The target, large ribosomal subunit protein bL9 from Mycoplasmatota: MKVILTKDHKDLGKAKSIVEVSPGYAQNFLFKNKLAVPYTKENQRKLEQQLIKEIEDHKQKVLDSQKLKAELEKVELVYKLKVAHVETGETHHSITAKQIMKSLADHGFHLEKHTFEKVFLKTVGPHYVQAKLFGDVEARLEVVIKEDDGK

The starting design, a minibinder of 90 residues: SSEEEEELLKLLSPEERRRFYRVVASFIIRFVFPAKAPKSKKELKKRNVKPFQKRLKKVLPDLPEEGYEGLVEMAFDIFEEILKKFRKKQ

The site on bL9 had two main parts. One was a long helix, on which the nonpolar side chains of Leu47, Leu51, Ile52, Ile55 and Leu63 lay among the charged Glu48, Glu56 and Lys59. The other was a strand carrying Lys16, Ser17 and Ile18. All structures and effects on binding described here were inferred by computation, and none was observed in an experiment.

The binder laid its second helix against the long target helix, with contacts running from Tyr21 to Phe33. At the end of this stretch, binder Phe33 and Ala35 formed backbone hydrogen bonds with target Ile18. The binder's first helix reached target Lys59, Leu63, Gln66 and Asp136, while its fourth touched target Lys59, Lys14 and Ser17.

## Mutant 1: Ala25 to Glu

Swapping binder Ala25 to Glu brought a large predicted loss of binding relative to the starting design. The alanine, in the second helix, had rested its methyl group on target Leu51. In the mutant the binder sat differently, with the glutamate against target Ile55 and close to the like charge of target Glu56. A long, acidic side chain probably suited this spot in neither size nor charge, and the swap was discarded.

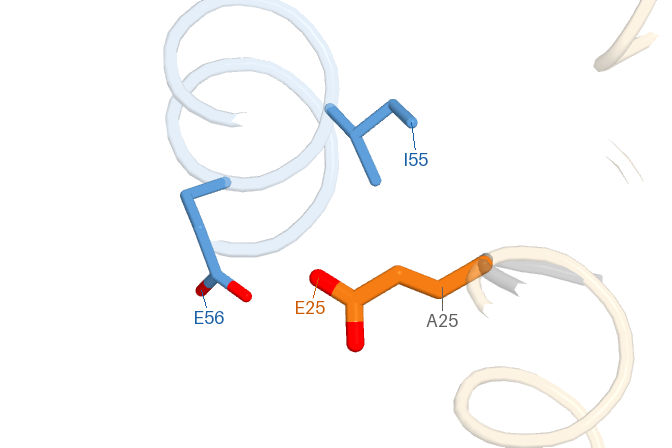
Ala25 to Glu, with the old binder laid onto the new pose, showing the old side chain in gray, the new one in orange and target Ile55 and Glu56 in blue. Each close-up shows one of several predicted models, with close polar atoms joined by dashes; the description keeps to bonds found in a majority of the models.

## Mutant 2: Ala25 to Ile

Changing binder Ala25 to Ile made a far poorer predicted binder than the starting design. Where alanine had met target Leu51, no contacts could be assigned to isoleucine, because the complex could no longer be modelled with confidence. Isoleucine is uncharged and ordinarily a good partner for leucine, so its branched bulk was the likelier difficulty. Alanine stayed.

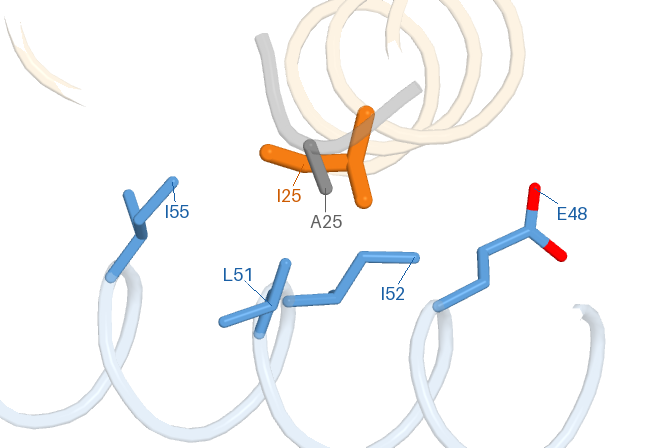
Ala25 to Ile, shown with target Glu48, Leu51, Ile52 and Ile55.

## Mutant 3: Glu5 to Lys

In the binder's first helix, Glu5 to Lys was predicted to diminish binding. The glutamate had formed a salt bridge with target Lys59, whereas the lysine found no lasting partner. Next door, binder Glu6 also lost touch with target Gln66. Reversing the charge removed an attraction to Lys59, which plausibly accounted for the loss, and the starting design remained the best design so far.

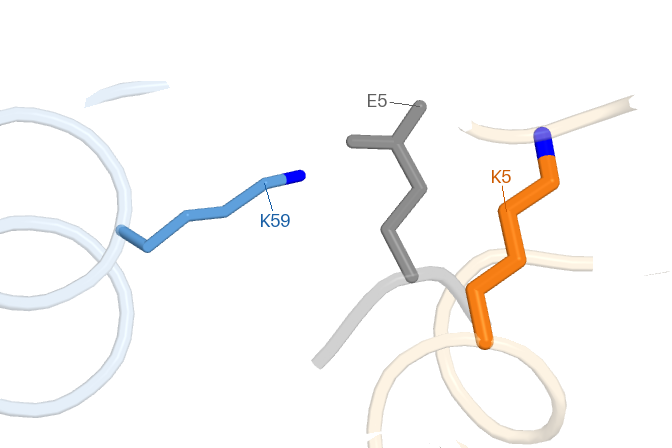
Glu5 to Lys, shown with target Lys59.

## Mutant 4: Phe33 to Leu

The swap of Phe33 to Leu, at the end of the binder's second helix, gave a predicted gain in binding. The aromatic ring had spanned both parts of the target site, touching Lys16 and Ile18 on the strand and Leu47 and Leu51 on the helix. Leucine gave up the helix contacts but held those on the strand, including the backbone hydrogen bond with Ile18.

Elsewhere, binder Tyr21 exchanged target Lys59 for Ile52, binder Ala25 gained target Glu48, and binder Glu6 parted from target Gln66. The smaller side chain may have let the second helix settle more comfortably, even though it touched less of the target itself. This mutant became the best design so far, and Leu33 was carried forward.

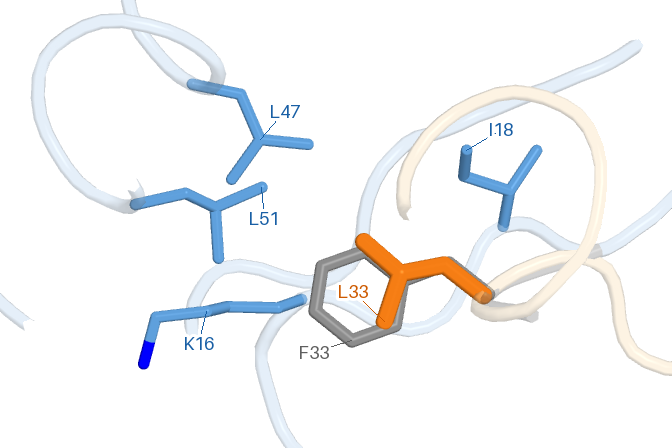
Phe33 to Leu, shown with target Lys16, Ile18, Leu47 and Leu51.

## Mutant 5: Phe86 to Ala

Predicted binding was essentially unchanged when binder Phe86 went to Ala. From the fourth helix, the ring had lain against target Lys14, Lys16 and Ser17, while alanine only grazed Lys14. Contact between a nonpolar ring and this polar patch apparently contributed little on balance. With no advantage from the swap, Phe86 was retained.

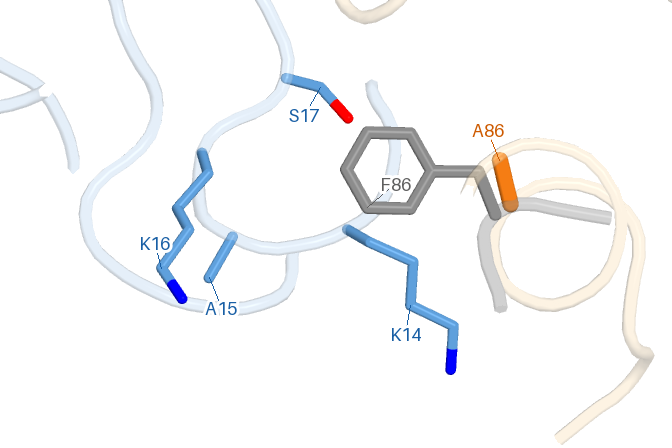
Phe86 to Ala, shown with target Lys14, Ala15, Lys16 and Ser17.

## Mutant 6: Arg30 to Lys

Binder Arg30 to Lys made no appreciable difference to predicted binding. Although the position belonged to the second helix, neither side chain engaged the target consistently, and the positive charge was preserved. The swap was not taken up.

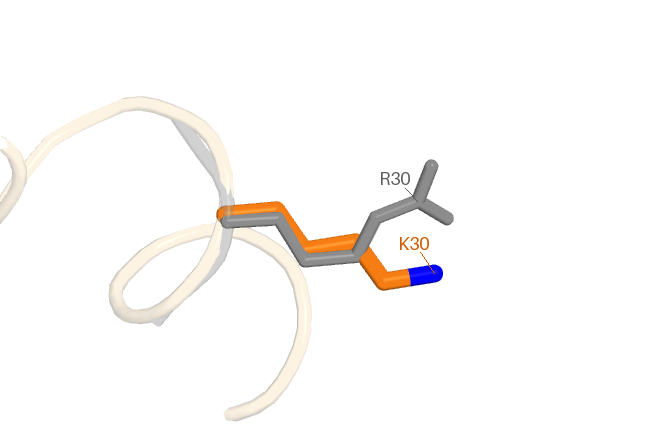
Arg30 to Lys, with no target residue near enough to be drawn.

## Mutant 7: Ala25 to Leu

On the design carrying Leu33, binder Ala25 to Leu was predicted to diminish binding sharply. Alanine had by now been nestled against target Glu48 and Leu51, and with leucine there was no reliable placement of the binder. Leucine favors helices more than isoleucine does and branches farther from the backbone, yet it too fared badly. Taken with glutamate, these results suggested a shortage of room at this position, and Ala25 was kept.

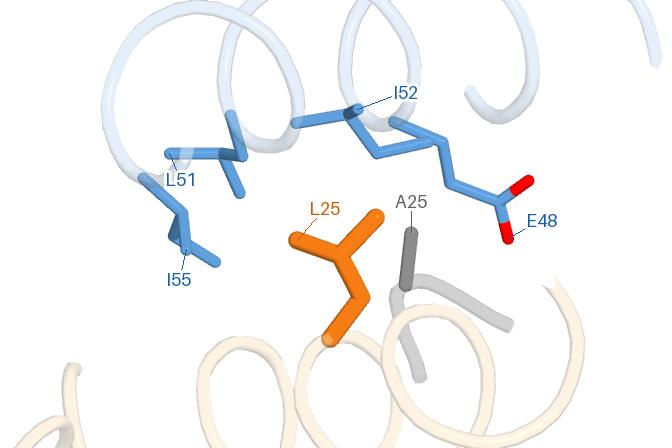
Ala25 to Leu, shown with target Glu48, Leu51, Ile52 and Ile55.

## Mutant 8: Ile29 to Phe

One turn farther along the binder's second helix, Ile29 to Phe caused a large predicted loss. Isoleucine had fitted against target Leu47, Glu48 and Leu51, but the mutant yielded no trustworthy arrangement of the two proteins. The longer, rigid ring probably could not occupy the same space without pushing the helices apart. The best design so far kept its isoleucine.

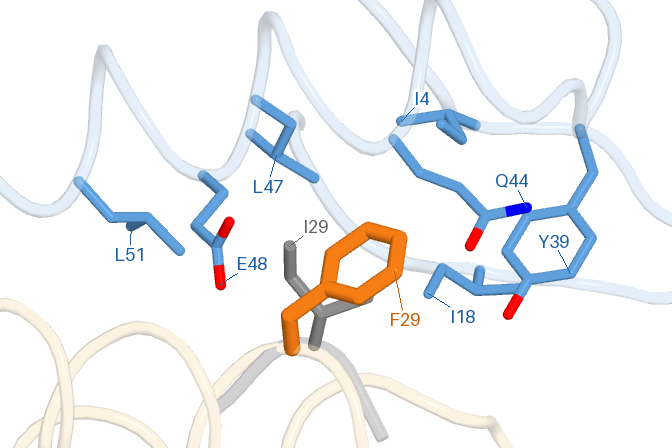
Ile29 to Phe, shown with target residues including Tyr39, Gln44, Leu47, Glu48 and Leu51.

## Mutant 9: Glu5 to Phe

With binder Glu5 changed to Phe, the mutant was a poorer predicted binder than the best design so far. The salt bridge to target Lys59 disappeared, and the ring made no persistent contact in its place. Along the second helix, binder Ala25 moved from target Leu51 to Ile52, binder Ile29 reached target Tyr39, and binder Leu33 lost target Lys16.

Both a basic and a nonpolar replacement had now fallen short, which pointed to the value of the salt bridge itself. Glu5 remained.

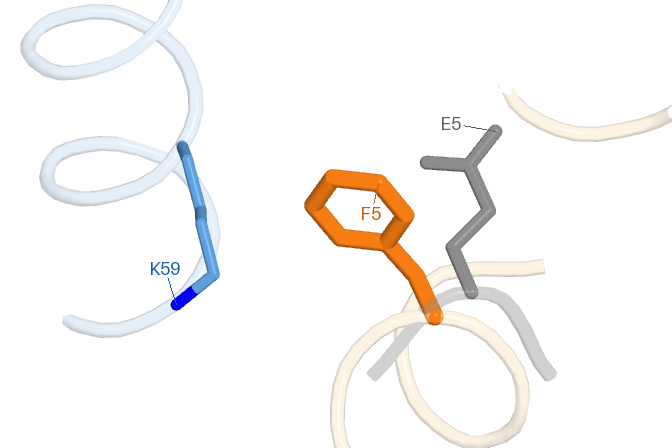
Glu5 to Phe, shown with target Lys59.

## Mutant 10: Glu6 to Ala

Binder Glu6 to Ala, in the first helix, was predicted to boost binding. The glutamate had lain against target Leu63, a nonpolar side chain with nothing to offer a carboxylate. Alanine touched target Gln66 instead, and Leu63 acquired a hydrophobic partner in binder Leu9. In the second helix, binder Tyr21 returned from target Ile52 to Lys59, while binder Ala25 drew away from target Glu48 and Leu51.

A reasonable reading was that removing a charged group beside Leu63 allowed the two leucines to meet, though the other shifts may also have mattered. The mutant, bearing both Ala6 and Leu33, became the best design so far.

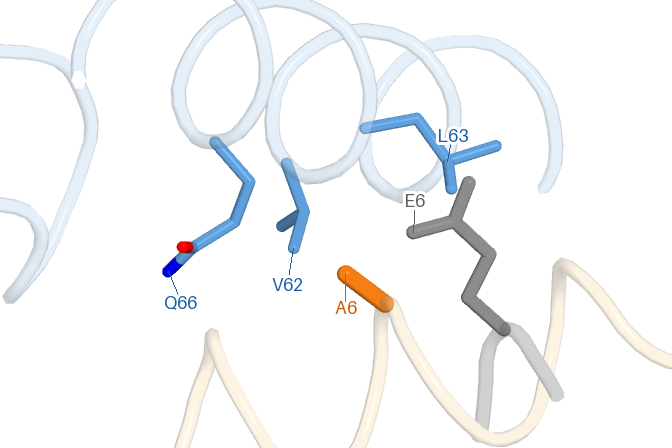
Glu6 to Ala, shown with target Val62, Leu63 and Gln66.

## Mutant 11: Tyr21 to Phe

The swap of binder Tyr21 to Phe produced a large predicted loss. Only a hydroxyl group was removed, and the ring still lay on target Ile55, Glu56 and Lys59. The differences appeared elsewhere. In the first helix, binder Ser2 lost its hydrogen bond to target Asp136, and binder Ala6 and Leu9 left target Gln66 and Leu63, respectively. New contacts joined binder Ala25 to target Ile52 and binder Ile78 to target Ile55.

The loosening of the first helix may have been costly, but the local contacts did not explain why the hydroxyl mattered so much. Tyrosine was retained.

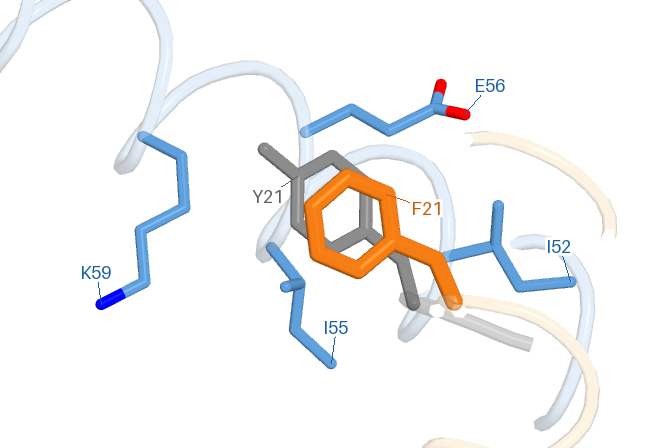
Tyr21 to Phe, shown with target Ile52, Ile55, Glu56 and Lys59.

## Mutant 12: Arg18 to Lys

Changing Arg18 to Lys, early in the binder's second helix, left predicted binding about level. Arginine had leaned on target Ile52 and formed a salt bridge with target Glu56, and lysine preserved only the Ile52 contact. This ion pair thus seemed dispensable, at least while a positive charge remained nearby. The best design so far went on with Arg18.

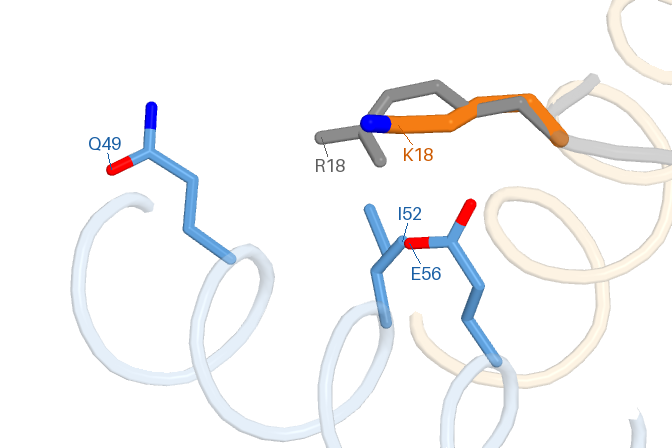
Arg18 to Lys, shown with target Gln49, Ile52 and Glu56.

## Mutant 13: Tyr21 to Val

Binder Tyr21 to Val made a much poorer predicted binder. Valine touched target Ile52, Ile55 and Glu56 but, unlike tyrosine, did not reach Lys59. That lysine also lost its salt bridge with binder Glu5 and its contact with binder Met74, and binder Arg22 came off target Ile52.

Binder Glu5 instead formed a hydrogen bond with target His58, and binder Ile82 and Phe86 met target Ile55 and Leu51, respectively. These additions apparently could not make up for the missing ring and the disrupted cluster around Lys59. The swap was dropped.

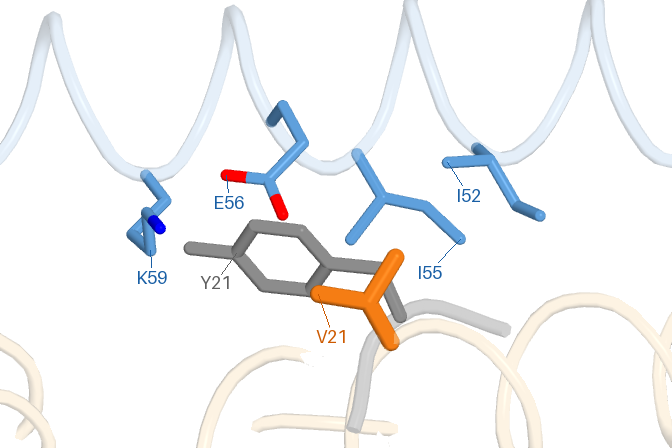
Tyr21 to Val, shown with target Ile52, Ile55, Glu56 and Lys59.

## Mutant 14: Tyr21 to Trp

Taking binder Tyr21 to Trp led to a predicted loss, though a smaller one than with phenylalanine or valine. The indole kept target Ile55 and Lys59 and traded Glu56 for Ile52. In the first helix, binder Ser2, Ala6 and Leu9 lost their respective links to target Asp136, Gln66 and Lys59. Meanwhile binder Ala25 gained target Glu48 and Ile52, and binder Ile29 gained target Tyr39.

As an aromatic residue with a polar group, tryptophan may have been the nearest imitation of tyrosine among the replacements, while differing too much in shape to preserve the fit. Tyr21 stayed.

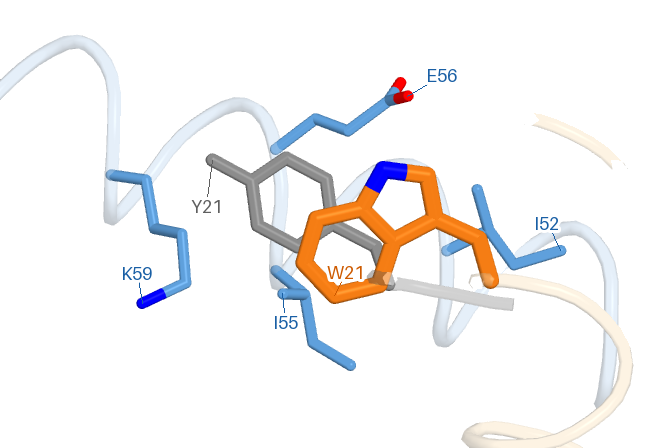
Tyr21 to Trp, shown with target Ile52, Ile55, Glu56 and Lys59.

## Mutant 15: Leu33 to Trp

Binder Leu33 to Trp was predicted to diminish binding. Tryptophan still touched target Ile18 but lost the contact leucine had made with target Lys16. The backbone hydrogen bonds to Ile18 also vanished, both from this position and from binder Ala35. Fresh contacts, from binder Arg17 to target Leu63 and from binder Ala25 to target Leu51 and Ile52, did not compensate.

The bulky indole probably held the binder's backbone away from the strand, in keeping with leucine having also outdone the larger phenylalanine. Leu33 was kept.

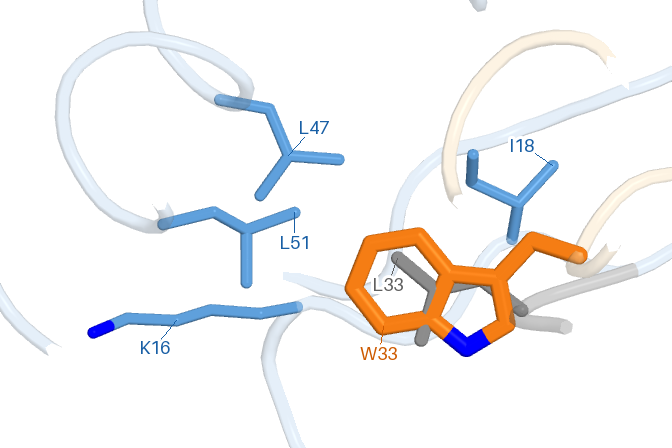
Leu33 to Trp, shown with target Lys16, Ile18, Leu47 and Leu51.

## The final design and the target's preferences

The best design overall combined Phe33 to Leu with Glu6 to Ala and was a far better predicted binder than the starting design.

Its sequence: SSEEEAELLKLLSPEERRRFYRVVASFIIRFVLPAKAPKSKKELKKRNVKPFQKRLKKVLPDLPEEGYEGLVEMAFDIFEEILKKFRKKQ

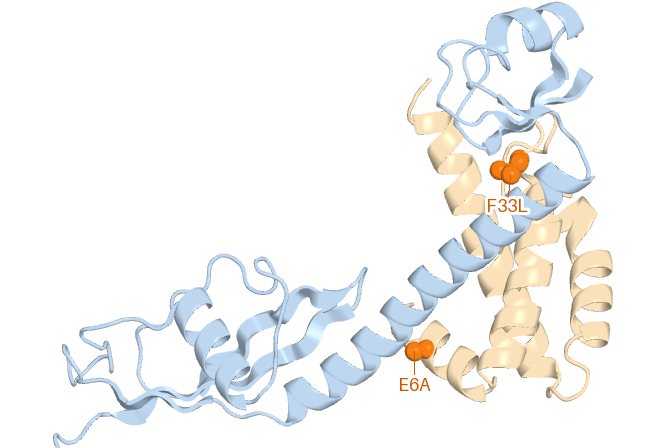
The whole final complex, with the target in pale blue, the binder in pale orange and the side chains changed by Glu6 to Ala and Phe33 to Leu as orange spheres.

Along the long helix of bL9, the predictions favored a closely fitted binder helix. They called for tyrosine at binder position 21, lying across target Ile55, Glu56 and Lys59, for a side chain as small as alanine at 25, and for aliphatic isoleucine at 29 against target Leu47 and Leu51. At the strand, they preferred leucine to either aromatic residue tried at binder position 33, with the backbone hydrogen bonds to target Ile18 intact. In the binder's first helix, they favored an acidic residue at 5 to pair with target Lys59 and a small, uncharged one at 6, near target Leu63 and Gln66.

The changes to avoid, as far as predicted binding went, were added bulk at binder positions 25, 29 and 33, loss of the negative charge at 5, and replacement of Tyr21, even by phenylalanine. There was more freedom at binder positions 18 and 30, which accepted lysine, and at 86, which accepted alanine, all with little predicted effect.